Mutating a minibinder against an SRPBCC family protein

The target is an SRPBCC family protein from Alphaproteobacteria.

Target sequence: MKFASRDDIEAPIECVFAAMSDFQALELVAMRRGVKLRRLDALTEAGAGMSWDIGFQYRGKVRNLVGTVAAHAPPERLVFDARAQGYEVTMAFTLLALSRKRTRMSTEMEVRPRSLPARLLMQSARLGRAALVRRYTDRIKLMALELEDRAGRAAGGAPAAAAQ

Starting binder sequence: SLISSLKSIGSDPFNAFLYLITILYFPPSNERVYERYMEYVEENYGDDDDEDRIQIEEIRRMYEEARRAQ

Folding the sequences together gives this model.
Amino acid sequence: MKFASRDDIEAPIECVFAAMSDFQALELVAMRRGVKLRRLDALTEAGAGMSWDIGFQYRGKVRNLVGTVAAHAPPERLVFDARAQGYEVTMAFTLLALSRKRTRMSTEMEVRPRSLPARLLMQSARLGRAALVRRYTDRIKLMALELEDRAGRAAGGAPAAAAQ
Amino acid sequence: SLISSLKSIGSDPFNAFLYLITILYFPPSNERVYERYMEYVEENYGDDDDEDRIQIEEIRRMYEEARRAQ
């Protein structure tokens, strides 16, 4: 099952990508939200192959998955793969510079069943697809607004007030 | 109903992953972002879906926590 969205962000592409891929910041947020994270790779720099064992509570149950950066091509592309029991998810971000100060973010999320029971259950999700599409679009809009705010601050503010 | 229950079970992996993205990328960090998002959601919100209500309330709670920490 696939979902896609497109949002235009009033910020430079490099700033948008940096905000979206600040993995240290994301790890800090996870810790504050009670998300359990454990690095599975030994990479010393950000890039494809970065991997986490992830545990979080959702609707009274602990959910576990392995998340991996499948592609990291600054400033244009970031892809995550997530593998959970019975399901695999791909989340892809593609950035296009519309101008020096405007970026188009295109997203795609695919949820793939990896067992026969999961395939059968996913057919029932099609009955509510319209609600899932709206929920996806809404959430990516929130992401775009936050990236715009963070990336706009980085672009408009002087780096450490030393910039001119 | 059985159809609603099967729908919920079948969409669970999607909703769980989307929830994870939400809590990792956002609390909304300021009032302007939060208000723009809530206006957008209210224009497009379906009022008969319990999952939408749960997730929107979570976002509101995250914003209020972030605001108090500032």

Every structure and binding outcome here is predicted by computer, and none has been measured.

Candidate 1. Is the D49->L, E65->Y variant a stronger binder than the baseline, the best design so far and here the starting sequence? Prediction: no, equivalent, so neither mutation is kept. Leucine in the binder's loop gives up the salt bridge from D49 to target R135, which suggests that this bridge is dispensable. Position 65, in the binder's third helix, has no steady hold on the target with either side chain.

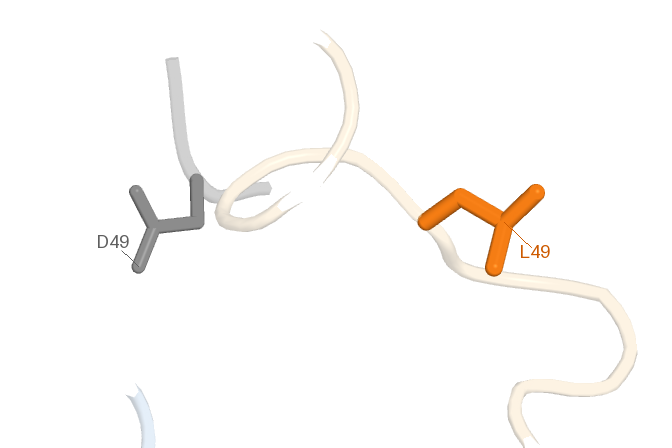
D49->L with the old binder overlaid on the new pose, old side chain gray and new orange; target residues, blue in these close-ups, are too distant to appear. Dashes in these pictures mark polar contacts in a single prediction; the text counts only contacts that most of the models share.

Candidate 2. Is E51->K likely to strengthen binding? Prediction: yes, likely, and this becomes the baseline. The loop glutamate hydrogen-bonds to target Y58, pairs with R59 and rests against R135, whereas lysine only grazes R135. Elsewhere, binder E58 gains a salt bridge to target R139 and binder D52 loses one to R135. The contacts do not readily explain the improvement.

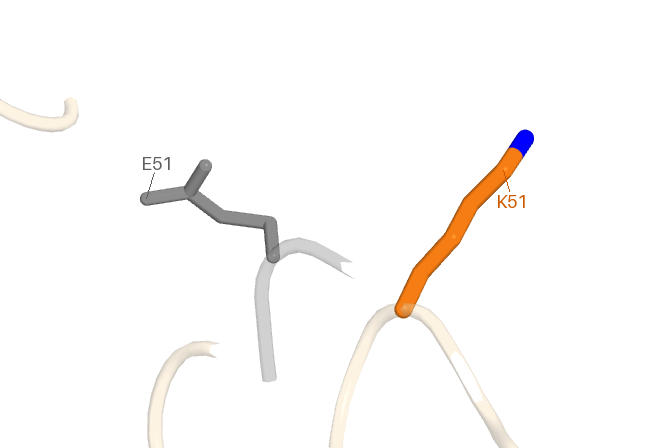
E51->K with the old binder overlaid on the new pose and no target residue near enough to draw.

Candidate 3. Do S11->N and R32->Y leave the binder's affinity intact? Prediction: no, affinity drops, and both are discarded. In the first helix, asparagine lies against target L132 just as serine does. In the second, tyrosine reaches target A160 and avoids the like charge of R153, but forfeits arginine's salt bridge to D149. That lost pairing is a plausible cause, though the two mutations are not tested separately.

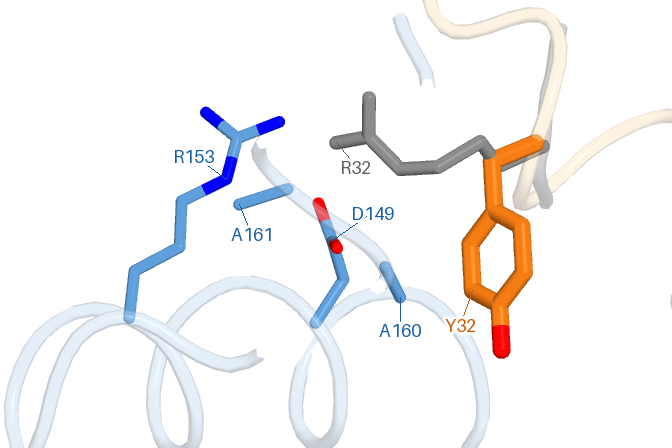
R32->Y with target D149, R153, A160 and A161.

Candidate 4. Does the S8->A, F26->W variant outperform the baseline at binding? Prediction: yes, it outperforms, and both mutations carry forward. Binder S8 only brushes target R59, and alanine makes no lasting contact. In the loop after the first helix, tryptophan sits against target L142 as phenylalanine does. The larger ring may cover that hydrophobic residue better, or alanine may steady the helix; the pair cannot tell us which.

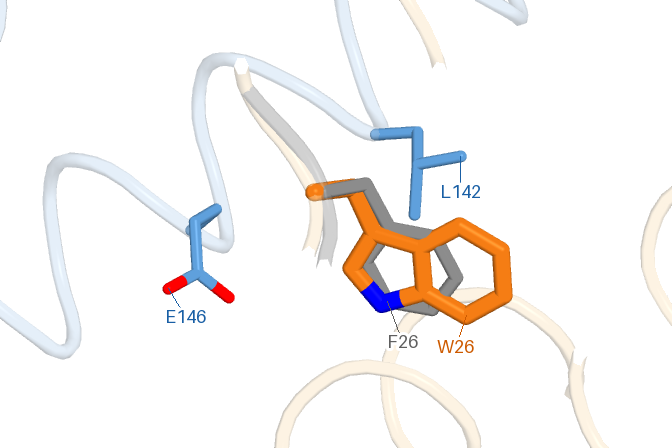
F26->W with target L142 and E146.

Candidate 5. What happens to binding in the Q55->D variant? Prediction: it likely stays put, and the baseline stands. From the third helix, glutamine lies against target R135 and R139 and hydrogen-bonds to the latter. Aspartate forms salt bridges with both. The charges match, but burying a charge means stripping away water, which may cancel the benefit.

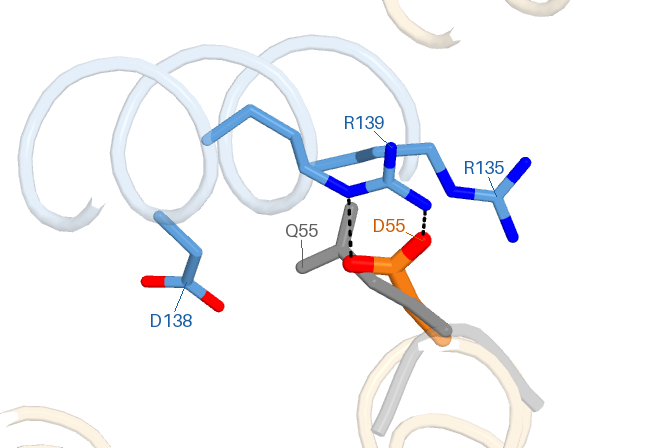
Q55->D with target R135, D138 and R139.

Candidate 6. Is the T22->Q variant a stronger binder than the baseline? Prediction: no, weaker, so T22 stays. Both side chains hydrogen-bond from the first helix to target R139, and glutamine also leans against it. Further along, binder F14 trades target M109 and Y136 for M1, V111 and M122, while binder L20 loses target L65. The longer side chain may disturb how the helix is seated.

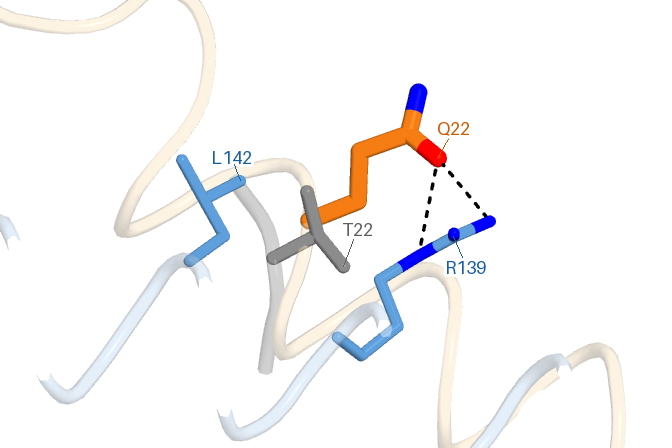
T22->Q with target R139 and L142.

Candidate 7. Are Y25->R and Y40->H likely to strengthen binding? Prediction: no, they probably weaken it, and neither is adopted. At the end of the first helix, Y25 nestles among target M20, L26 and M143. Arginine preserves the hydrogen bond to the M20 backbone, but loses L26 and brings positive charge near target R150, seemingly a poor fit for this greasy pocket. Histidine in the second helix keeps the hydrogen bond to target D138 but packs less against it, and may share the blame.

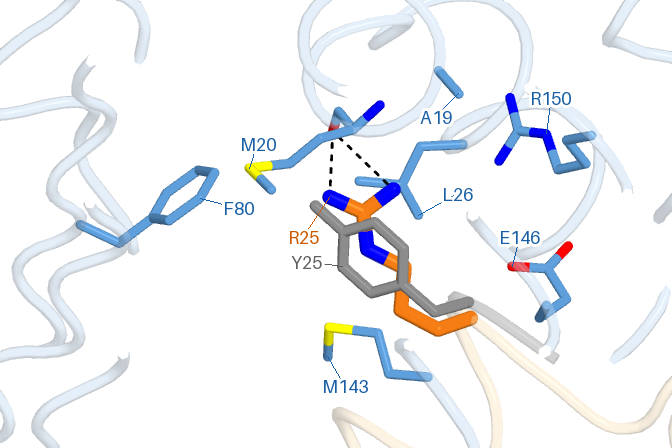
Y25->R with target residues including M20, L26, M143 and R150.

Candidate 8. Do R36->D and Y40->W leave affinity intact? Prediction: no, affinity drops sharply, and the baseline is retained. Binder R36 lies along target L145 and pairs with E148, while binder Y40 hydrogen-bonds to target D138 and rests on K141. Neither replacement holds a steady contact, and the pose shifts. Aspartate could be repelled by E148, and tryptophan lacks tyrosine's hydroxyl, so either might loosen the second helix.

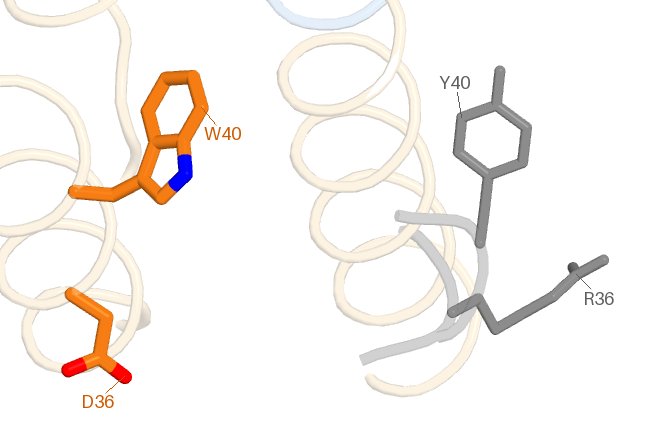
R36->D and Y40->W with the old binder overlaid on the new pose and no target residue near enough to draw.

Candidate 9. Does the N15->D, Y45->H variant outperform the baseline? Prediction: no, they perform alike, so both mutations are dropped. In the first helix, aspartate stays against target Y58 and replaces a hydrogen bond to R135 with salt bridges to R59 and R135. In the second, histidine preserves tyrosine's hydrogen bond to target D138 and its contact with R134. Again, extra charge pairs bring no evident gain.

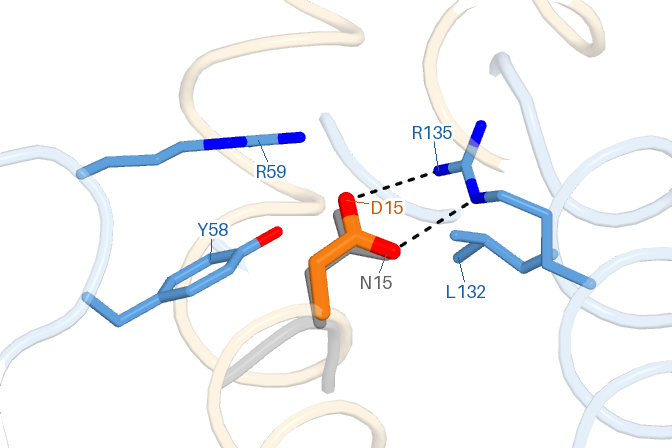
N15->D with target Y58, R59, L132 and R135.

Candidate 10. What happens to binding with Y19->H and P27->D? Prediction: it likely goes up, making this the new baseline. Histidine in the first helix meets the same target rings as tyrosine, F56 and Y58. In the following loop, proline's contact with target E146 gives way to a salt bridge between aspartate and target R33. The new bridge, a more flexible loop or the smaller ring at 19 could each contribute.

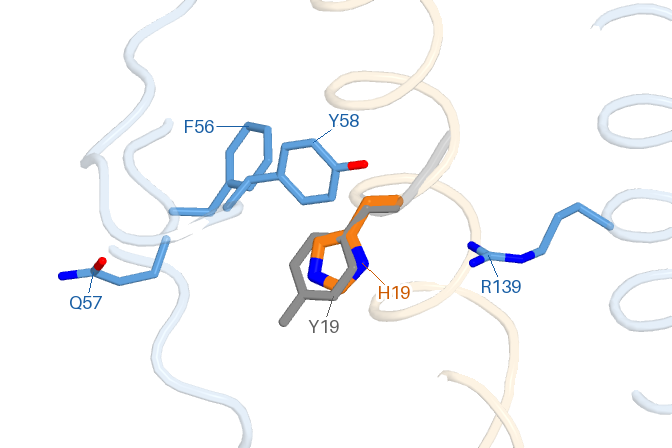
Y19->H with target F56, Q57, Y58 and R139.

Candidate 11. Is the D12->E variant a stronger binder than the baseline? Prediction: no, equivalent, and D12 remains. Either acid reaches from the first helix to form a salt bridge with target R63, so the extra length appears to matter little.

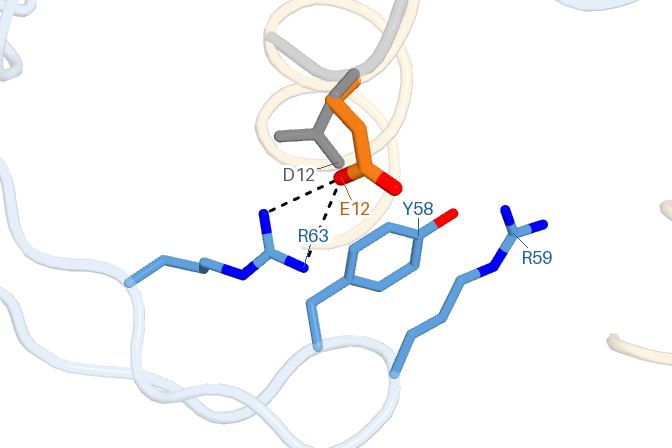
D12->E with target Y58, R59 and R63.

Candidate 12. Is R32->K likely to strengthen binding? Prediction: no, probably neutral, so arginine stays. Lysine maintains the salt bridge to target D149 and no longer sits close to R153. Alongside candidate 3, this suggests that a positive charge matters more here than which side chain supplies it.

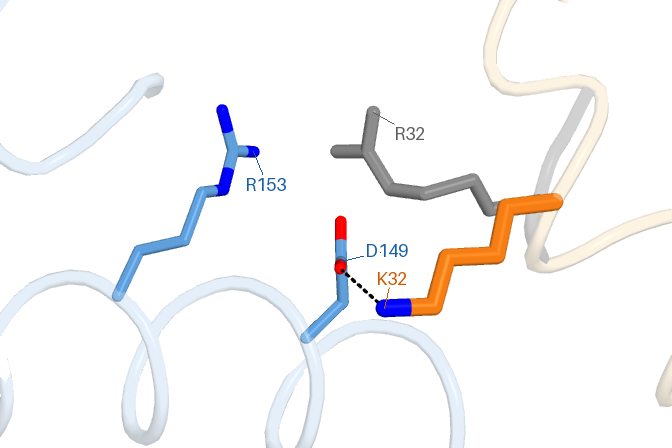
R32->K with target D149 and R153.

Candidate 13. Do L18->I and D52->S leave affinity intact? Prediction: yes, intact, but with no gain neither is kept. Isoleucine retains the first helix's contacts with target R135, Y136 and R139 and adds M109. Serine in the loop exchanges a salt bridge to target R135 for a hydrogen bond to R134. Binder F14 moves much as in candidate 6, so that movement alone probably does not explain the earlier loss.

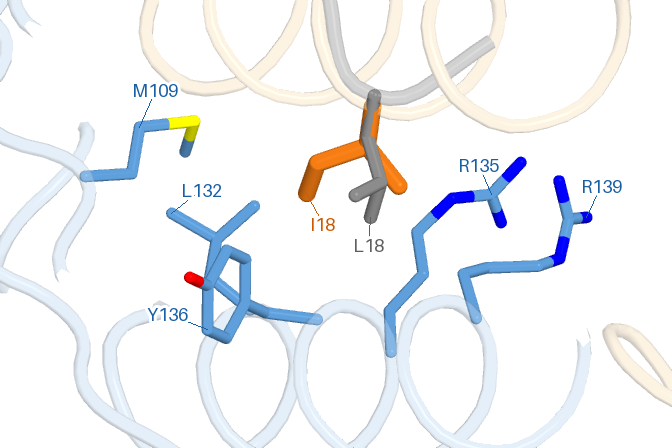
L18->I with target M109, L132, R135, Y136 and R139.

Candidate 14. Does the Y37->D variant outperform the baseline? Prediction: no, it underperforms badly and is set aside. Tyrosine in the second helix covers target L142 and L145. Aspartate touches only L142 and places its charge near target E146, which binder D27 now also approaches. Lost hydrophobic cover together with repulsion between acids is the likely explanation.

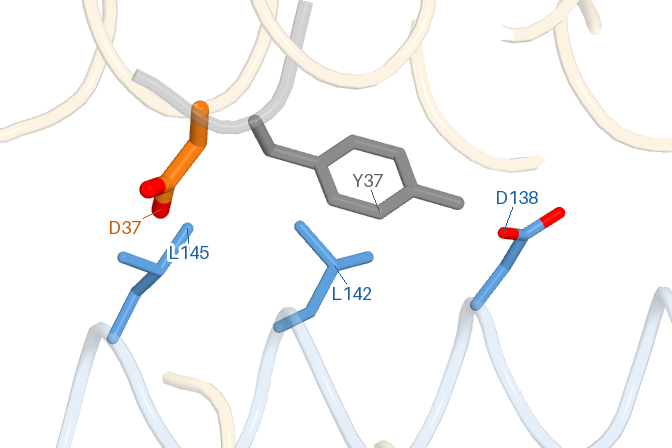
Y37->D with target D138, L142 and L145.

Candidate 15. What happens to binding in the K7->A variant? Prediction: it likely stays put, leaving the baseline unchanged. Lysine, early in the first helix, rests on target L127. Alanine loses that contact but hydrogen-bonds through its backbone to target S124, so the long side chain seems optional.

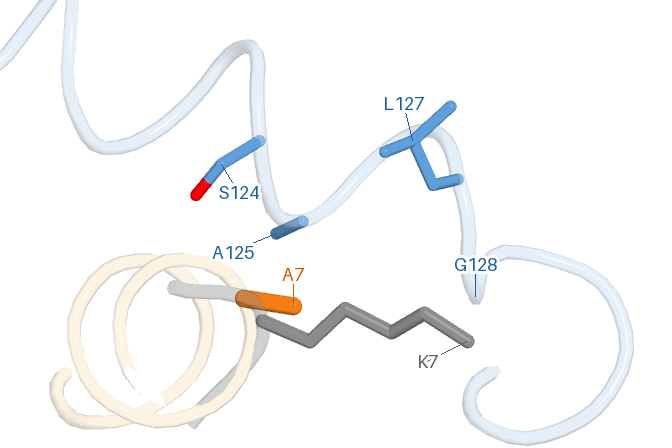
K7->A with target S124, A125, L127 and G128.

Candidate 16. Is the D12->V variant a stronger binder than the baseline? Prediction: no, equivalent, and it is not adopted. Valine abandons the salt bridge to target R63 and only skims that residue and Y58. Binder A16 and L20 pick up target F56 and V35, respectively. Either those contacts compensate or the bridge contributes little.

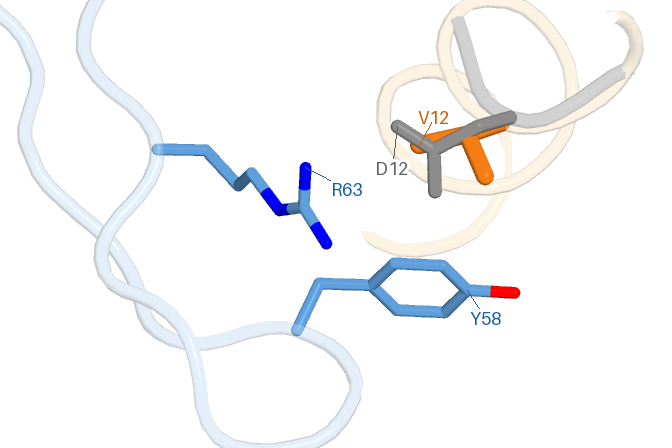
D12->V with target Y58 and R63.

Candidate 17. Are K7->H and F17->L likely to strengthen binding? Prediction: no, probably neutral, so the baseline holds. Histidine leaves target L127, hydrogen-bonds to the backbone of A125 and G128, and touches L132. Mid-helix, leucine keeps target V89 and M109 but loses phenylalanine's reach to A82 and M91. A smaller hydrophobic residue seems tolerated, although histidine could be masking a cost.

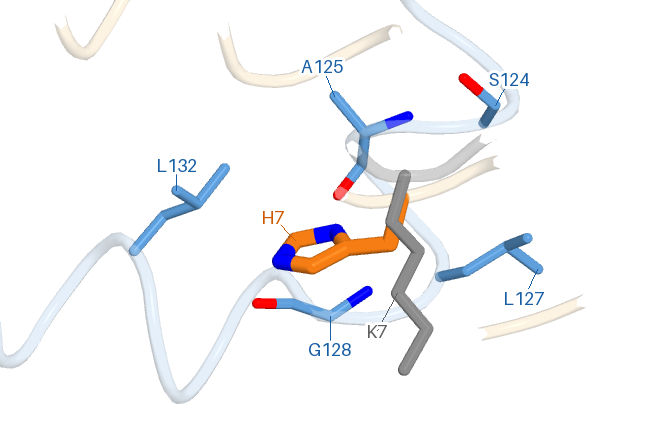
K7->H with target S124, A125, L127, G128 and L132.

Candidate 18. Do I21->F and Y45->R leave affinity intact? Prediction: yes, intact, though no better, so neither carries forward. Isoleucine in the first helix hardly reaches target M143, whereas phenylalanine settles against F80, M91 and F93. Arginine turns tyrosine's hydrogen bond to target D138 into a salt bridge, but lies beside the positive R134. Better pocket filling and charge repulsion may offset each other.

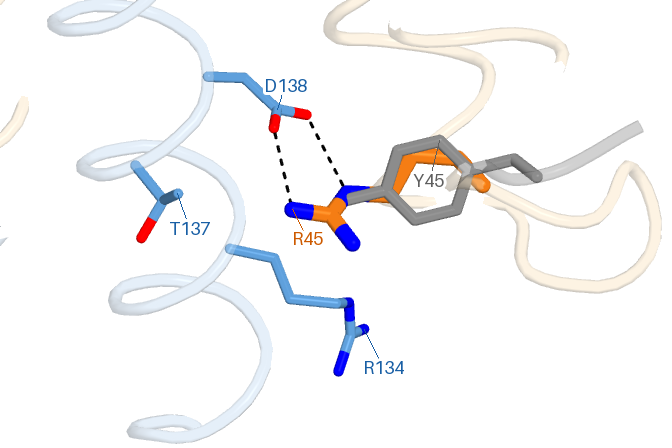
Y45->R with target R134, T137 and D138.

Candidate 19. Does the D27->N variant outperform the baseline? Prediction: no, they perform alike, and D27 stays. Asparagine loses the salt bridge to target R33 and makes a backbone hydrogen bond to E146 instead. The bridge therefore seems inessential to the gain in candidate 10.

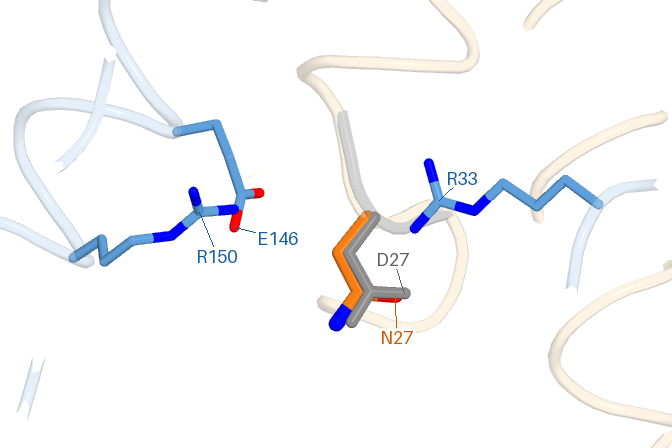
D27->N with target R33, E146 and R150.

The best design is candidate 10, which carries S8->A, Y19->H, F26->W, P27->D and E51->K and is predicted to bind far better than the start.

Final binder sequence: SLISSLKAIGSDPFNAFLHLITILYWDPSNERVYERYMEYVEENYGDDDDKDRIQIEEIRRMYEEARRAQ

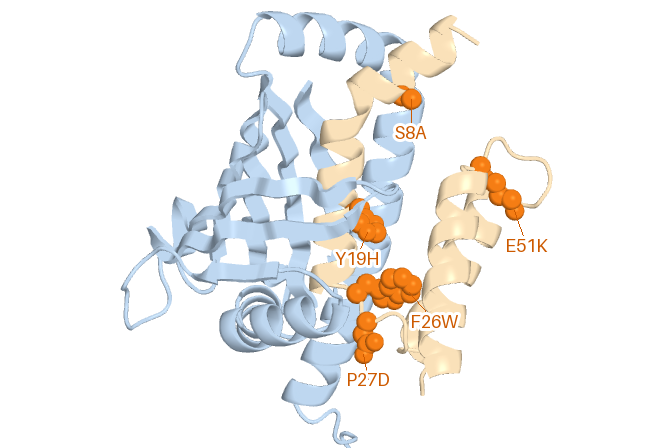
The final complex, target pale blue and binder pale orange, with side chains that differ from the start as orange spheres.

Against this target, the predictions favor a first helix with hydrophobic side chains at binder positions 14, 17, 18 and 20, facing target residues such as F56, V89, M109 and Y136. They also favor histidine at 19, compact threonine at 22 and tyrosine at 25, followed by tryptophan at 26 and aspartate or asparagine at 27. The evidence for 19, 25 and 26 comes only from paired mutations. Lysine is preferred to glutamate at 51, for reasons that remain unclear.

On the second helix, the clearest preference is for binder Y37 over target L142 and L145. Paired mutations also point to positive residues at 32 and 36, opposite target D149 and E148, and tyrosine at 40 beside target D138. The changes to avoid are acids on this face, lengthening residue 22 to glutamine and, probably, a positive charge at 25. Extra salt bridges to the target's arginines are not, by themselves, expected to strengthen binding.